Antibody side chains against methionine sulfoxide reductase MsrB

This site on peptide methionine sulfoxide reductase MsrB posed a mixed chemical problem. Hydrophobic strand residues lay beside loops rich in proline and charged groups, so a binder had to cover nonpolar surface without leaving polar atoms buried and unpaired. Every structure and binding outcome here was computed, not measured.

The target sequence: MEKIQKSDEEWKKILTPEQYRITRKRGTEAPFTGKYNRHKEKGVYRCASCGLELFGSETKFDSGSGWPSFWAPVKPENIQTEIDNSLSMERIEARCPRCGAHLGHVFDDGPPPSGKRYCINSAALDFKKKESPRHSP

The starting antibody Fv: VH: EVQLVQSGAEVKKPGSSVKVSCKASGYTFNSYSISWVRQAPGQGLEWMGEIIPNFDLIYYAQKFQGRVTITADESTSTAYMELSSLRSEDTAVYYCARKGEGYGRALAYWGQGTLVTVSS VL: NFMLTQPHSVSESPGKTVTISCTRSSGSIGRFTVQWYQQRPGSAPTTVIYRNTNRPSGVPDRFSGSIDSSSNSASLTISGLKTEDEADYYCQSLDLLRQQDVFGGGTKLTVL

Folding the sequences together gives this model.
Amino acid sequence: MEKIQKSDEEWKKILTPEQYRITRKRGTEAPFTGKYNRHKEKGVYRCASCGLELFGSETKFDSGSGWPSFWAPVKPENIQTEIDNSLSMERIEARCPRCGAHLGHVFDDGPPPSGKRYCINSAALDFKKKESPRHSP
Amino acid sequence: EVQLVQSGAEVKKPGSSVKVSCKASGYTFNSYSISWVRQAPGQGLEWMGEIIPNFDLIYYAQKFQGRVTITADESTSTAYMELSSLRSEDTAVYYCARKGEGYGRALAYWGQGTLVTVSS
Amino acid sequence: NFMLTQPHSVSESPGKTVTISCTRSSGSIGRFTVQWYQQRPGSAPTTVIYRNTNRPSGVPDRFSGSIDSSSNSASLTISGLKTEDEADYYCQSLDLLRQQDVFGGGTKLTVL
């Protein structure tokens, strides 16, 4: 995967202030406030910064946490994991591997099939809707 | 009831490949991952990888990356693990396993195991 | 990568209590869940503890799990030891960083 590198000033010009705060400064949106928290349309969630496909709607579930939650990415390699000790506790950060955007965190308390929960900020995602299935004859 | 039934024991020569099957029944095949765990004689358990069948999402232990191939066939509710370039240290019992309902990541259902013997 | 280190063997008399440790080499043991398995000779493993402290249905309450953050370890405690408890025991945790499960090296429990 070819990496995307931009200066901090270039990112500020491309991203909204909230997207920049979340994805470049590792912020977290307030719970229950993100536009994708209860979003249920069929489609794919892409990195808001670079457009890499991250999560399919088929893996989205209601965790009750107040953030969009997914039990798996579209591909294992489309999420990069890193250690995060920032809150006096160890968590595993989820990052976009192409552009380095902070997305959220990964936990081992998710539902089947994976048992994992990718807890992702809405501001880090850009949803692309699938065309609805056509009515059967 | 959940059952995982594996293919029978195999004797292989070094440098060959083996493919072990794991037929699942008693649940919706795509609702859980299938994990592969091996155990050499007198040794501990070693995780090899897992597959989420519907999405063809596959995770491999770093040790086996490049030698192991895990696949699934939804139409037969069967998972497969293929290990290539076999060596004598690959002699082991190979298990498939599934997580339990509500038990987090604990593997609650195990196949009977498949002994693979690699001998010159 | 982290490793889960267990003592190779432990032994104790029937009716007594044994504790089997599982020490995590890096990262905090208390941030991730730990599972415990029992394996009798010739059989597949069975789950005796999941998510640090919980017992599956059918596992006796003399089996208990705990976490000690100061030693960075998990423990399986078996009280009121019975001869049927003689088995190998494995801890397990998910390496979320590398997306792979990790087993401890295993502990042979002998009930004398």

Binder residues carry H: or L: for the heavy or light chain, and target residues have no prefix. Numbering is sequential along each chain. Each candidate was compared with the baseline, the best design up to that point.

The first candidate combined H:L57I with L:F32S, which pushed predicted binding sharply upward. In CDR-H2, H:I57 kept the contact with P76 but left K75. In CDR-L1, serine gave up the phenylalanine's packing against E90 and I92, while neighbouring L:R31 traded packing on M89 and E90 for an E90 salt bridge and contact with I92. Removing the ring may have made room for arginine, although neither edit was tested alone. This became the baseline.

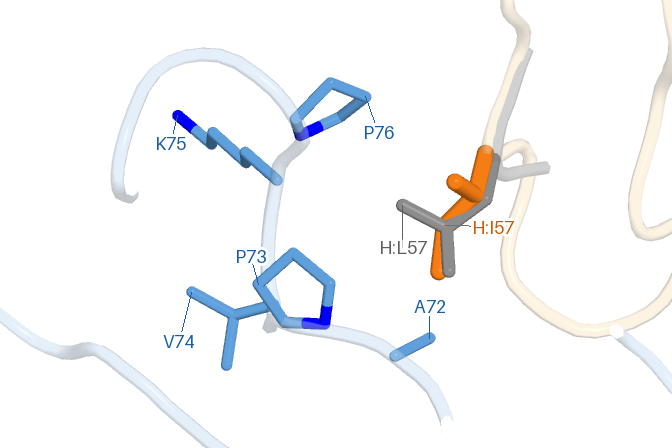
H:L57I is shown with the old side chain gray, the new one orange and target residues A72 to P76 blue. Throughout, dashed lines are the polar contacts of just the one model drawn; the description keeps to bonds found in a majority of the models.

H:S33E with L:L96G made the antibody a far worse predicted binder. H:E33 kept the backbone-to-backbone hydrogen bond with P113 but lost the bond from the serine hydroxyl. In CDR-L3, glycine removed the side chain covering I92, V106 and F107. Either loss could have been costly, and both edits were dropped.

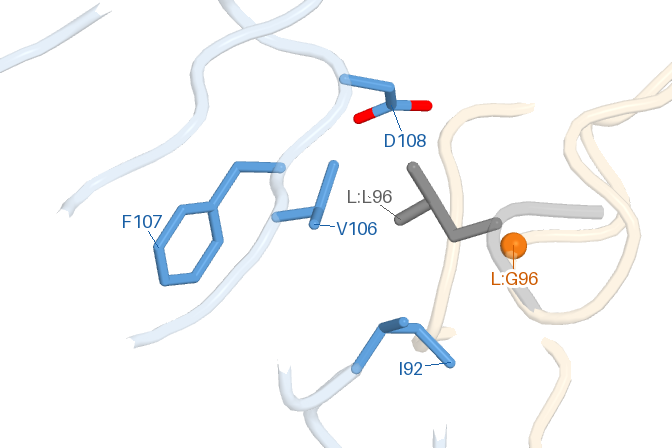
L:L96G is shown with I92, V106, F107 and D108.

Here is what H:K99E with L:R31W did: it lowered predicted affinity. Tryptophan lay against I83, E90 and I92 and bonded to the E90 backbone, but the salt bridge disappeared, as did the bond from L:S28 to E90. Added surface apparently did not repay those polar losses, though reversing the charge at H:99, which only grazed the target, may also have mattered.

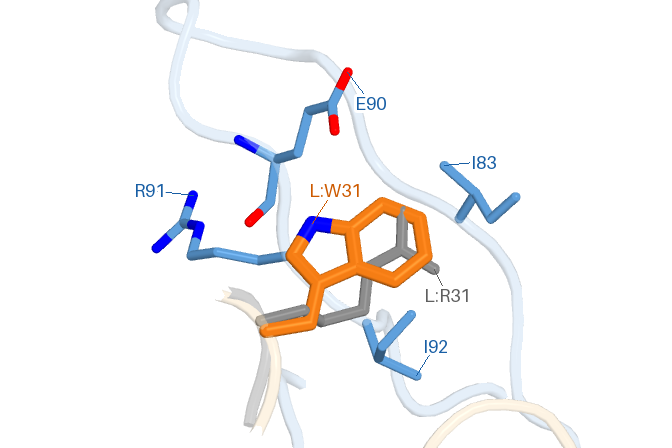
L:R31W is shown with I83, E90, R91 and I92.

H:N54G with H:I58V moved computed binding upward. In CDR-H2, H:54 had no stable target contact before or after, and H:58 only brushed P76. L:R31 gained packing against E90, but the contacts at the edited positions did not explain the improvement. Both edits entered the baseline.

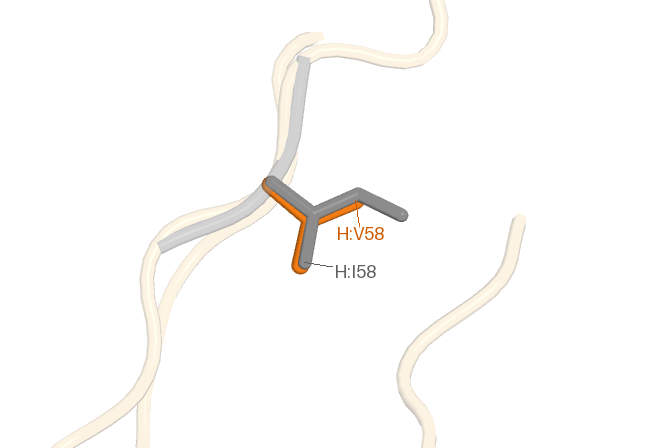
H:I58V is shown with no target residue near enough to draw.

With H:D56G and L:L97I, the antibody was predicted to bind worse. Isoleucine kept the backbone bond to T81 and contact with I83 and I92, but lost leucine's packing on T81 and E82. Branching closer to the backbone may have fitted this strand less well. H:56 made no lasting contact in either form, and the baseline stood.

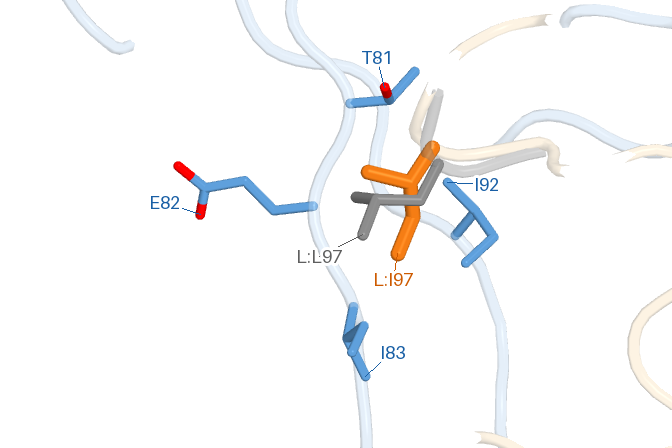
L:L97I is shown with T81, E82, I83 and I92.

Pairing H:K99L with L:L97I left predicted affinity about unchanged. L:I97 again lost packing on T81 and E82, while in CDR-H3 leucine settled against S114, which lysine had scarcely reached. A gain and a loss may have cancelled, and the pair was not kept.

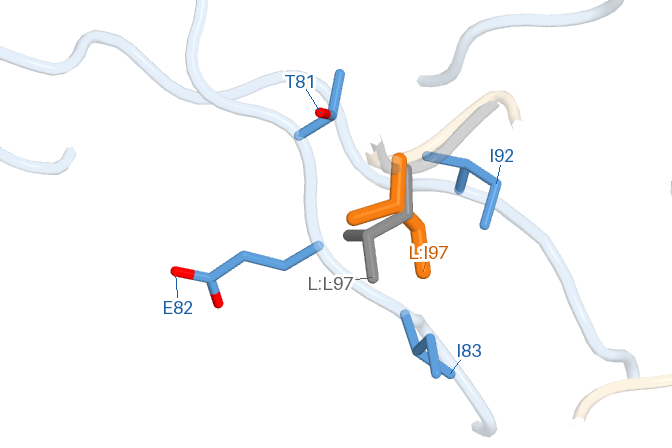
L:L97I is shown beside T81 to I83 and I92.

H:Y32L with L:S32Y drove modelled binding steeply downward. H:L32 still touched P112, but H:S33 lost its side-chain bond to P113. L:Y32 bonded to E90 and covered E90 and I92, while L:R31 lost its salt bridge and its I92 contact. As with the starting phenylalanine, a ring here seemed to compete with arginine, though the heavy-chain edit may have shared the cost.

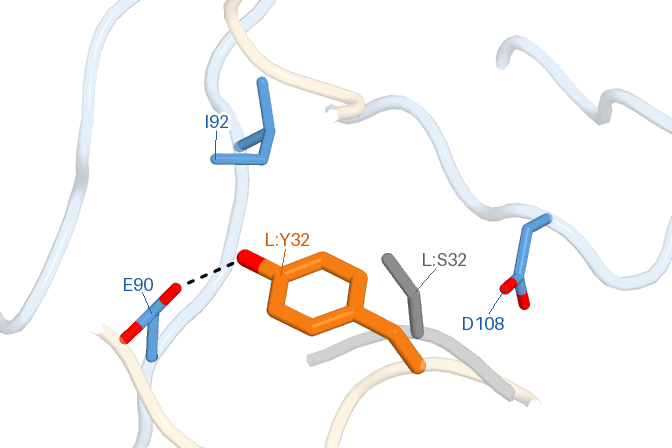
L:S32Y is shown with E90, I92 and D108.

H:V58I with H:K99L made the antibody a better predicted binder. The restored isoleucine brushed P76 just as valine had, and H:L99 again rested against S114. An uncharged side chain fitting against this loop was the likelier explanation, although the edits were not separated. Both were carried forward.

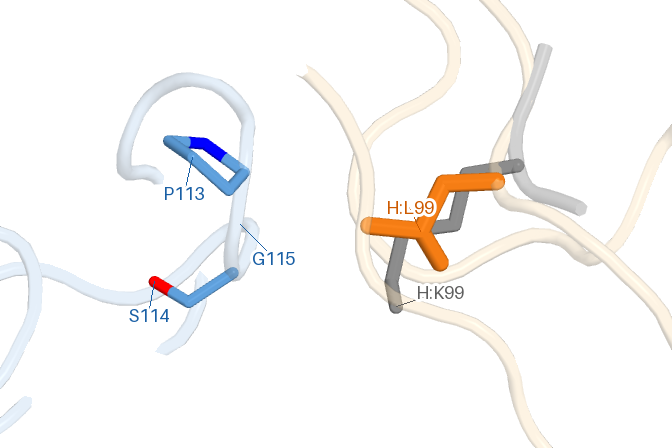
H:K99L is shown with P113, S114 and G115.

The effect of L:R51K with L:L96D was a large fall in predicted affinity. Aspartate kept contact with I92 but lost V106 and F107, and placing a carboxylate against nonpolar surface probably carried a desolvation cost. In CDR-L2, L:K51 lost only a marginal contact with D109. The result echoed the glycine candidate, which had uncovered the same patch.

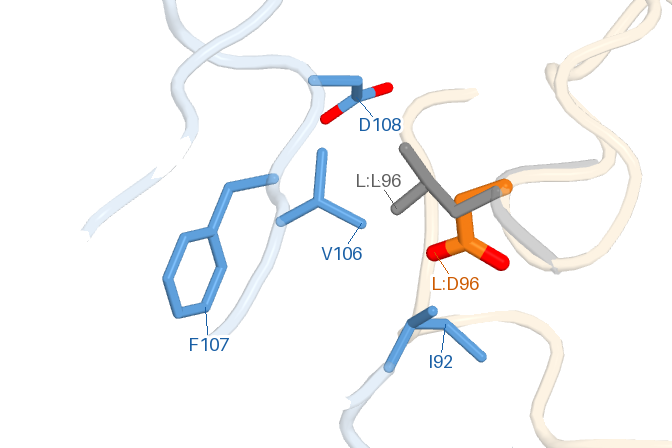
L:L96D is shown with I92, V106, F107 and D108.

H:L99Y with H:R105Q pushed predicted binding downward. Tyrosine only skimmed P113 to G115, losing leucine's close fit on S114. Glutamine exchanged arginine's bond to the S114 backbone for bonds to the D108 and G115 backbones, and packed against D108 instead of G115. Although H:I52 picked up S114, the new contacts apparently did not compensate.

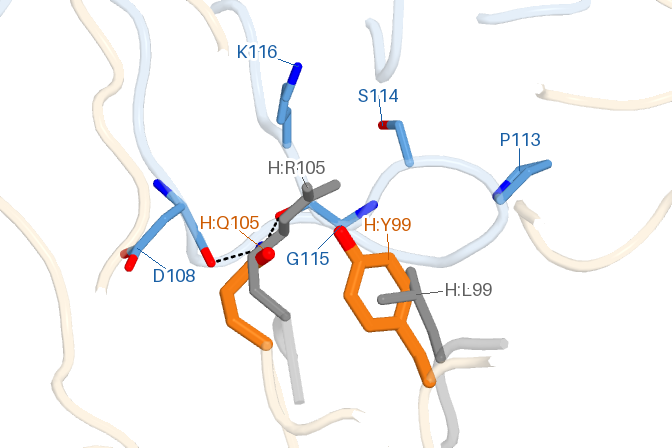
H:R105Q and H:L99Y are shown with D108 and P113 to K116.

Carrying H:Y32F and L:Q100E, the antibody was expected to bind much as before. Phenylalanine lay on P112 as tyrosine had, suggesting that the proline contact did not need the hydroxyl. L:100 formed no steady contact either way, and neither edit was kept.

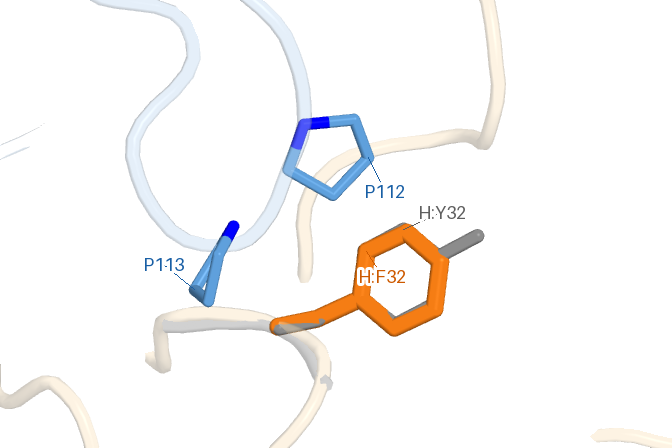
H:Y32F is shown with P112 and P113.

Here is what L:R31L with L:T33H did: it kept computed affinity about level. Leucine lost the salt bridge but packed along E90, R91 and I92, and histidine preserved threonine's hydrogen bonds to D108. L:S32 gained packing on D108 while L:L97 lost I92. The salt bridge therefore seemed replaceable, but the baseline stayed.

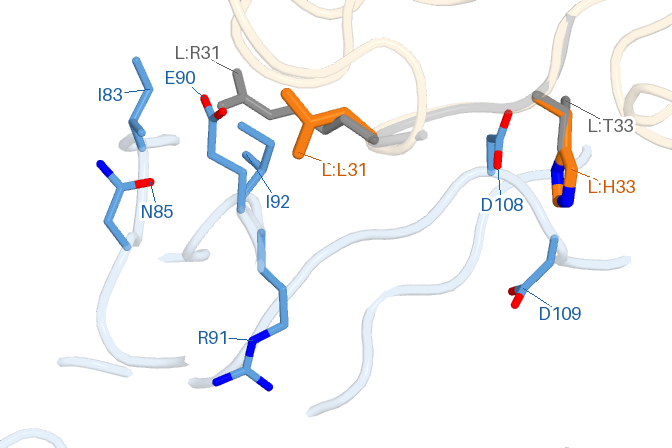
L:R31L and L:T33H are shown with I83, E90, R91, I92, D108 and D109.

Basically, H:D56N with L:Q100E moved predicted binding nowhere. Neither position engaged the target steadily before or after, so removing one negative charge and adding another plausibly mattered little. Both edits were set aside.

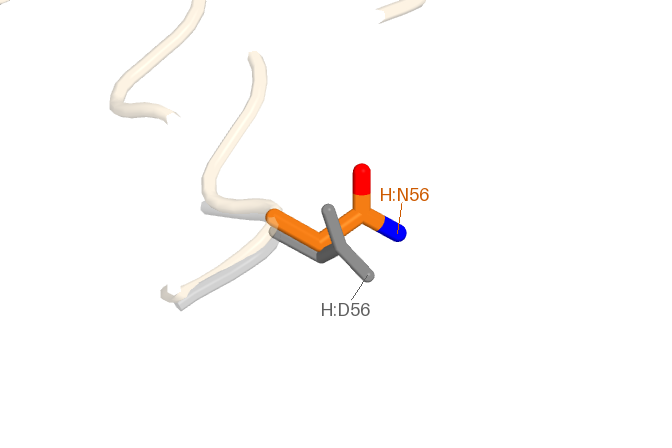
H:D56N is shown with no target residue near enough to draw.

H:R105E with L:L94Y made the modelled binder worse. Glutamate removed a positive charge near K116, but also lost the S114 backbone bond and the G115 contact. Tyrosine still lay against K116, yet L:Q99 lost its hydrogen bond to that lysine. These losses apparently outweighed both the charge relief and new packing by H:I52 on S114 and H:Y103 on F61 and D109.

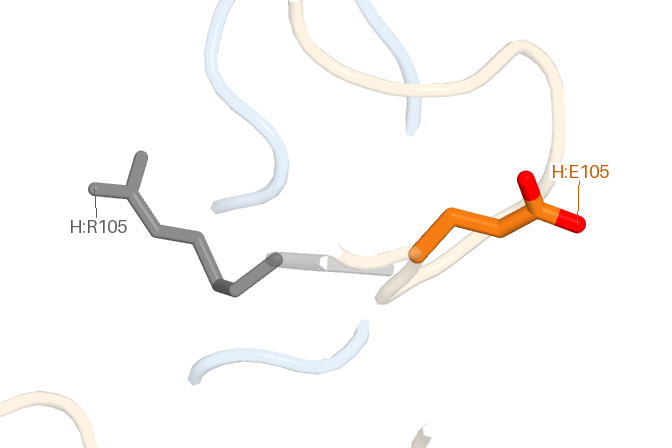
H:R105E is shown with the old binder laid onto the new pose and no target residue near enough to draw.

H:L99Q with L:T33H held predicted affinity roughly steady. Glutamine only grazed P112 to G115, while H:I52 gained contact with S114. Histidine kept the D108 bonds and also reached D109. These additions may have offset the loss of leucine's packing, and the baseline was retained.

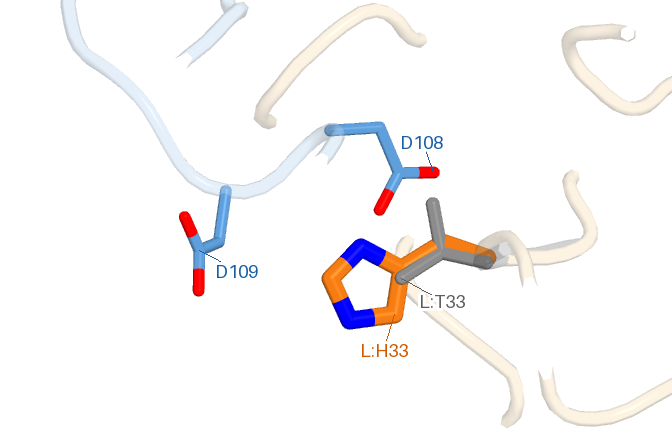
L:T33H is shown with D108 and D109.

L:R31M with L:L97Q shifted computed binding in neither direction. Methionine covered I83, E90 and I92 without a salt bridge. Glutamine kept the T81 backbone bond but packed only on I83. Leucine's broader contact thus seemed dispensable in this pairing, so lost packing was at best a partial account of the L:L97I results. Neither edit was adopted.

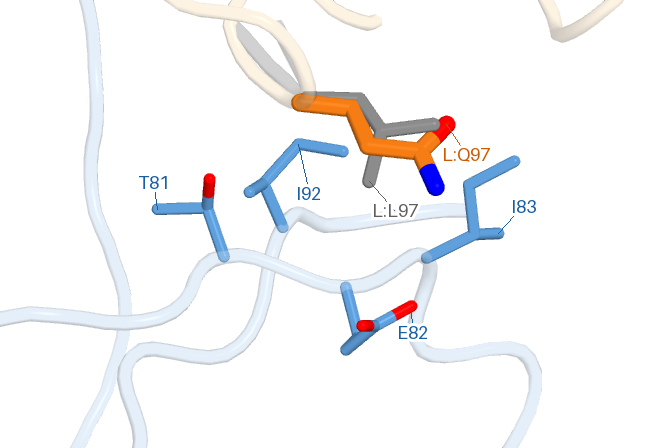
L:L97Q is shown with T81, E82, I83 and I92.

With H:S31V and L:T33S, the antibody was predicted to bind about as well as the baseline. H:V31 stayed at the edge of P112 and P113, and H:S33 lost its side-chain bond to P113. L:S33 kept the hydrogen bonds to D108 without threonine's packing, suggesting that the methyl group contributed little. The baseline was unchanged.

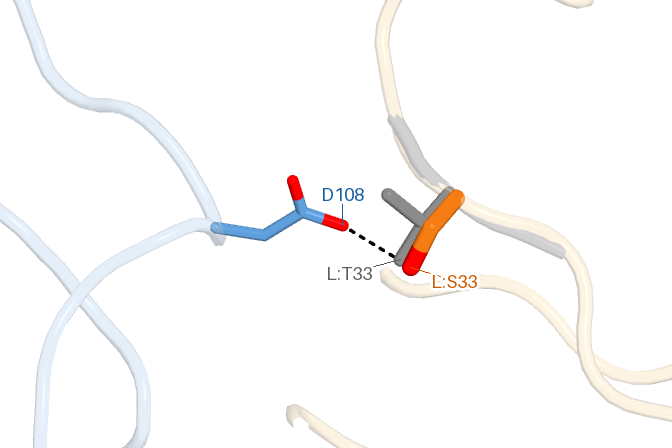
L:T33S is shown with D108.

The best design overall came from the candidate with H:V58I and H:K99L. It differed from the start by H:N54G, H:L57I, H:K99L and L:F32S, and was predicted to bind far better, with a confidently modelled interface.

Its sequence: VH: EVQLVQSGAEVKKPGSSVKVSCKASGYTFNSYSISWVRQAPGQGLEWMGEIIPGFDIIYYAQKFQGRVTITADESTSTAYMELSSLRSEDTAVYYCARLGEGYGRALAYWGQGTLVTVSS VL: NFMLTQPHSVSESPGKTVTISCTRSSGSIGRSTVQWYQQRPGSAPTTVIYRNTNRPSGVPDRFSGSIDSSSNSASLTISGLKTEDEADYYCQSLDLLRQQDVFGGGTKLTVL

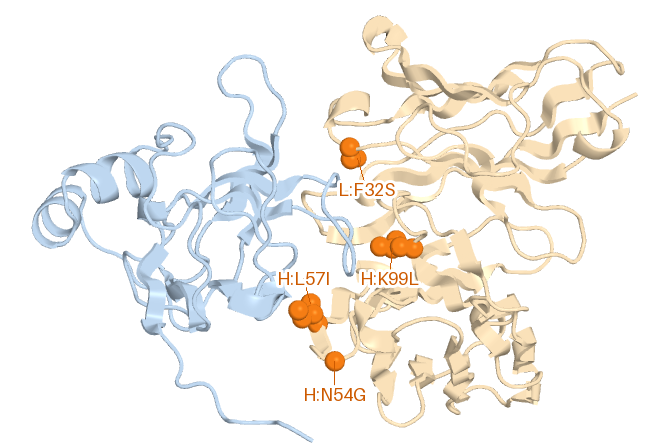
The whole final complex is shown with the target pale blue, the binder pale orange and side chains that differ from the start as orange spheres.

Because edits came in pairs, the preferences at single positions remained inferences. On the light chain, the predictions favored leucine at L:96 over I92, V106 and F107, a small residue at L:32, and a hydrogen-bonding side chain at L:33 facing D108, where threonine, serine and histidine all served. L:31 accepted arginine, leucine or methionine against E90 and I92, and every residue tried at L:97 kept the backbone bond to T81.

On the heavy chain, they favored holding the P112 to G115 loop with an aromatic ring at H:32, serine at H:33, leucine at H:99 and arginine at H:105, with glutamine tolerated at H:99 in one pairing. H:I52 and H:F55 covered W71, while H:I57 and H:Y59 covered P76. The changes to avoid, on these predictions, were glycine or aspartate at L:96, aromatic bulk at L:31 or L:32, and replacing H:R105 merely because it sat near another positive charge.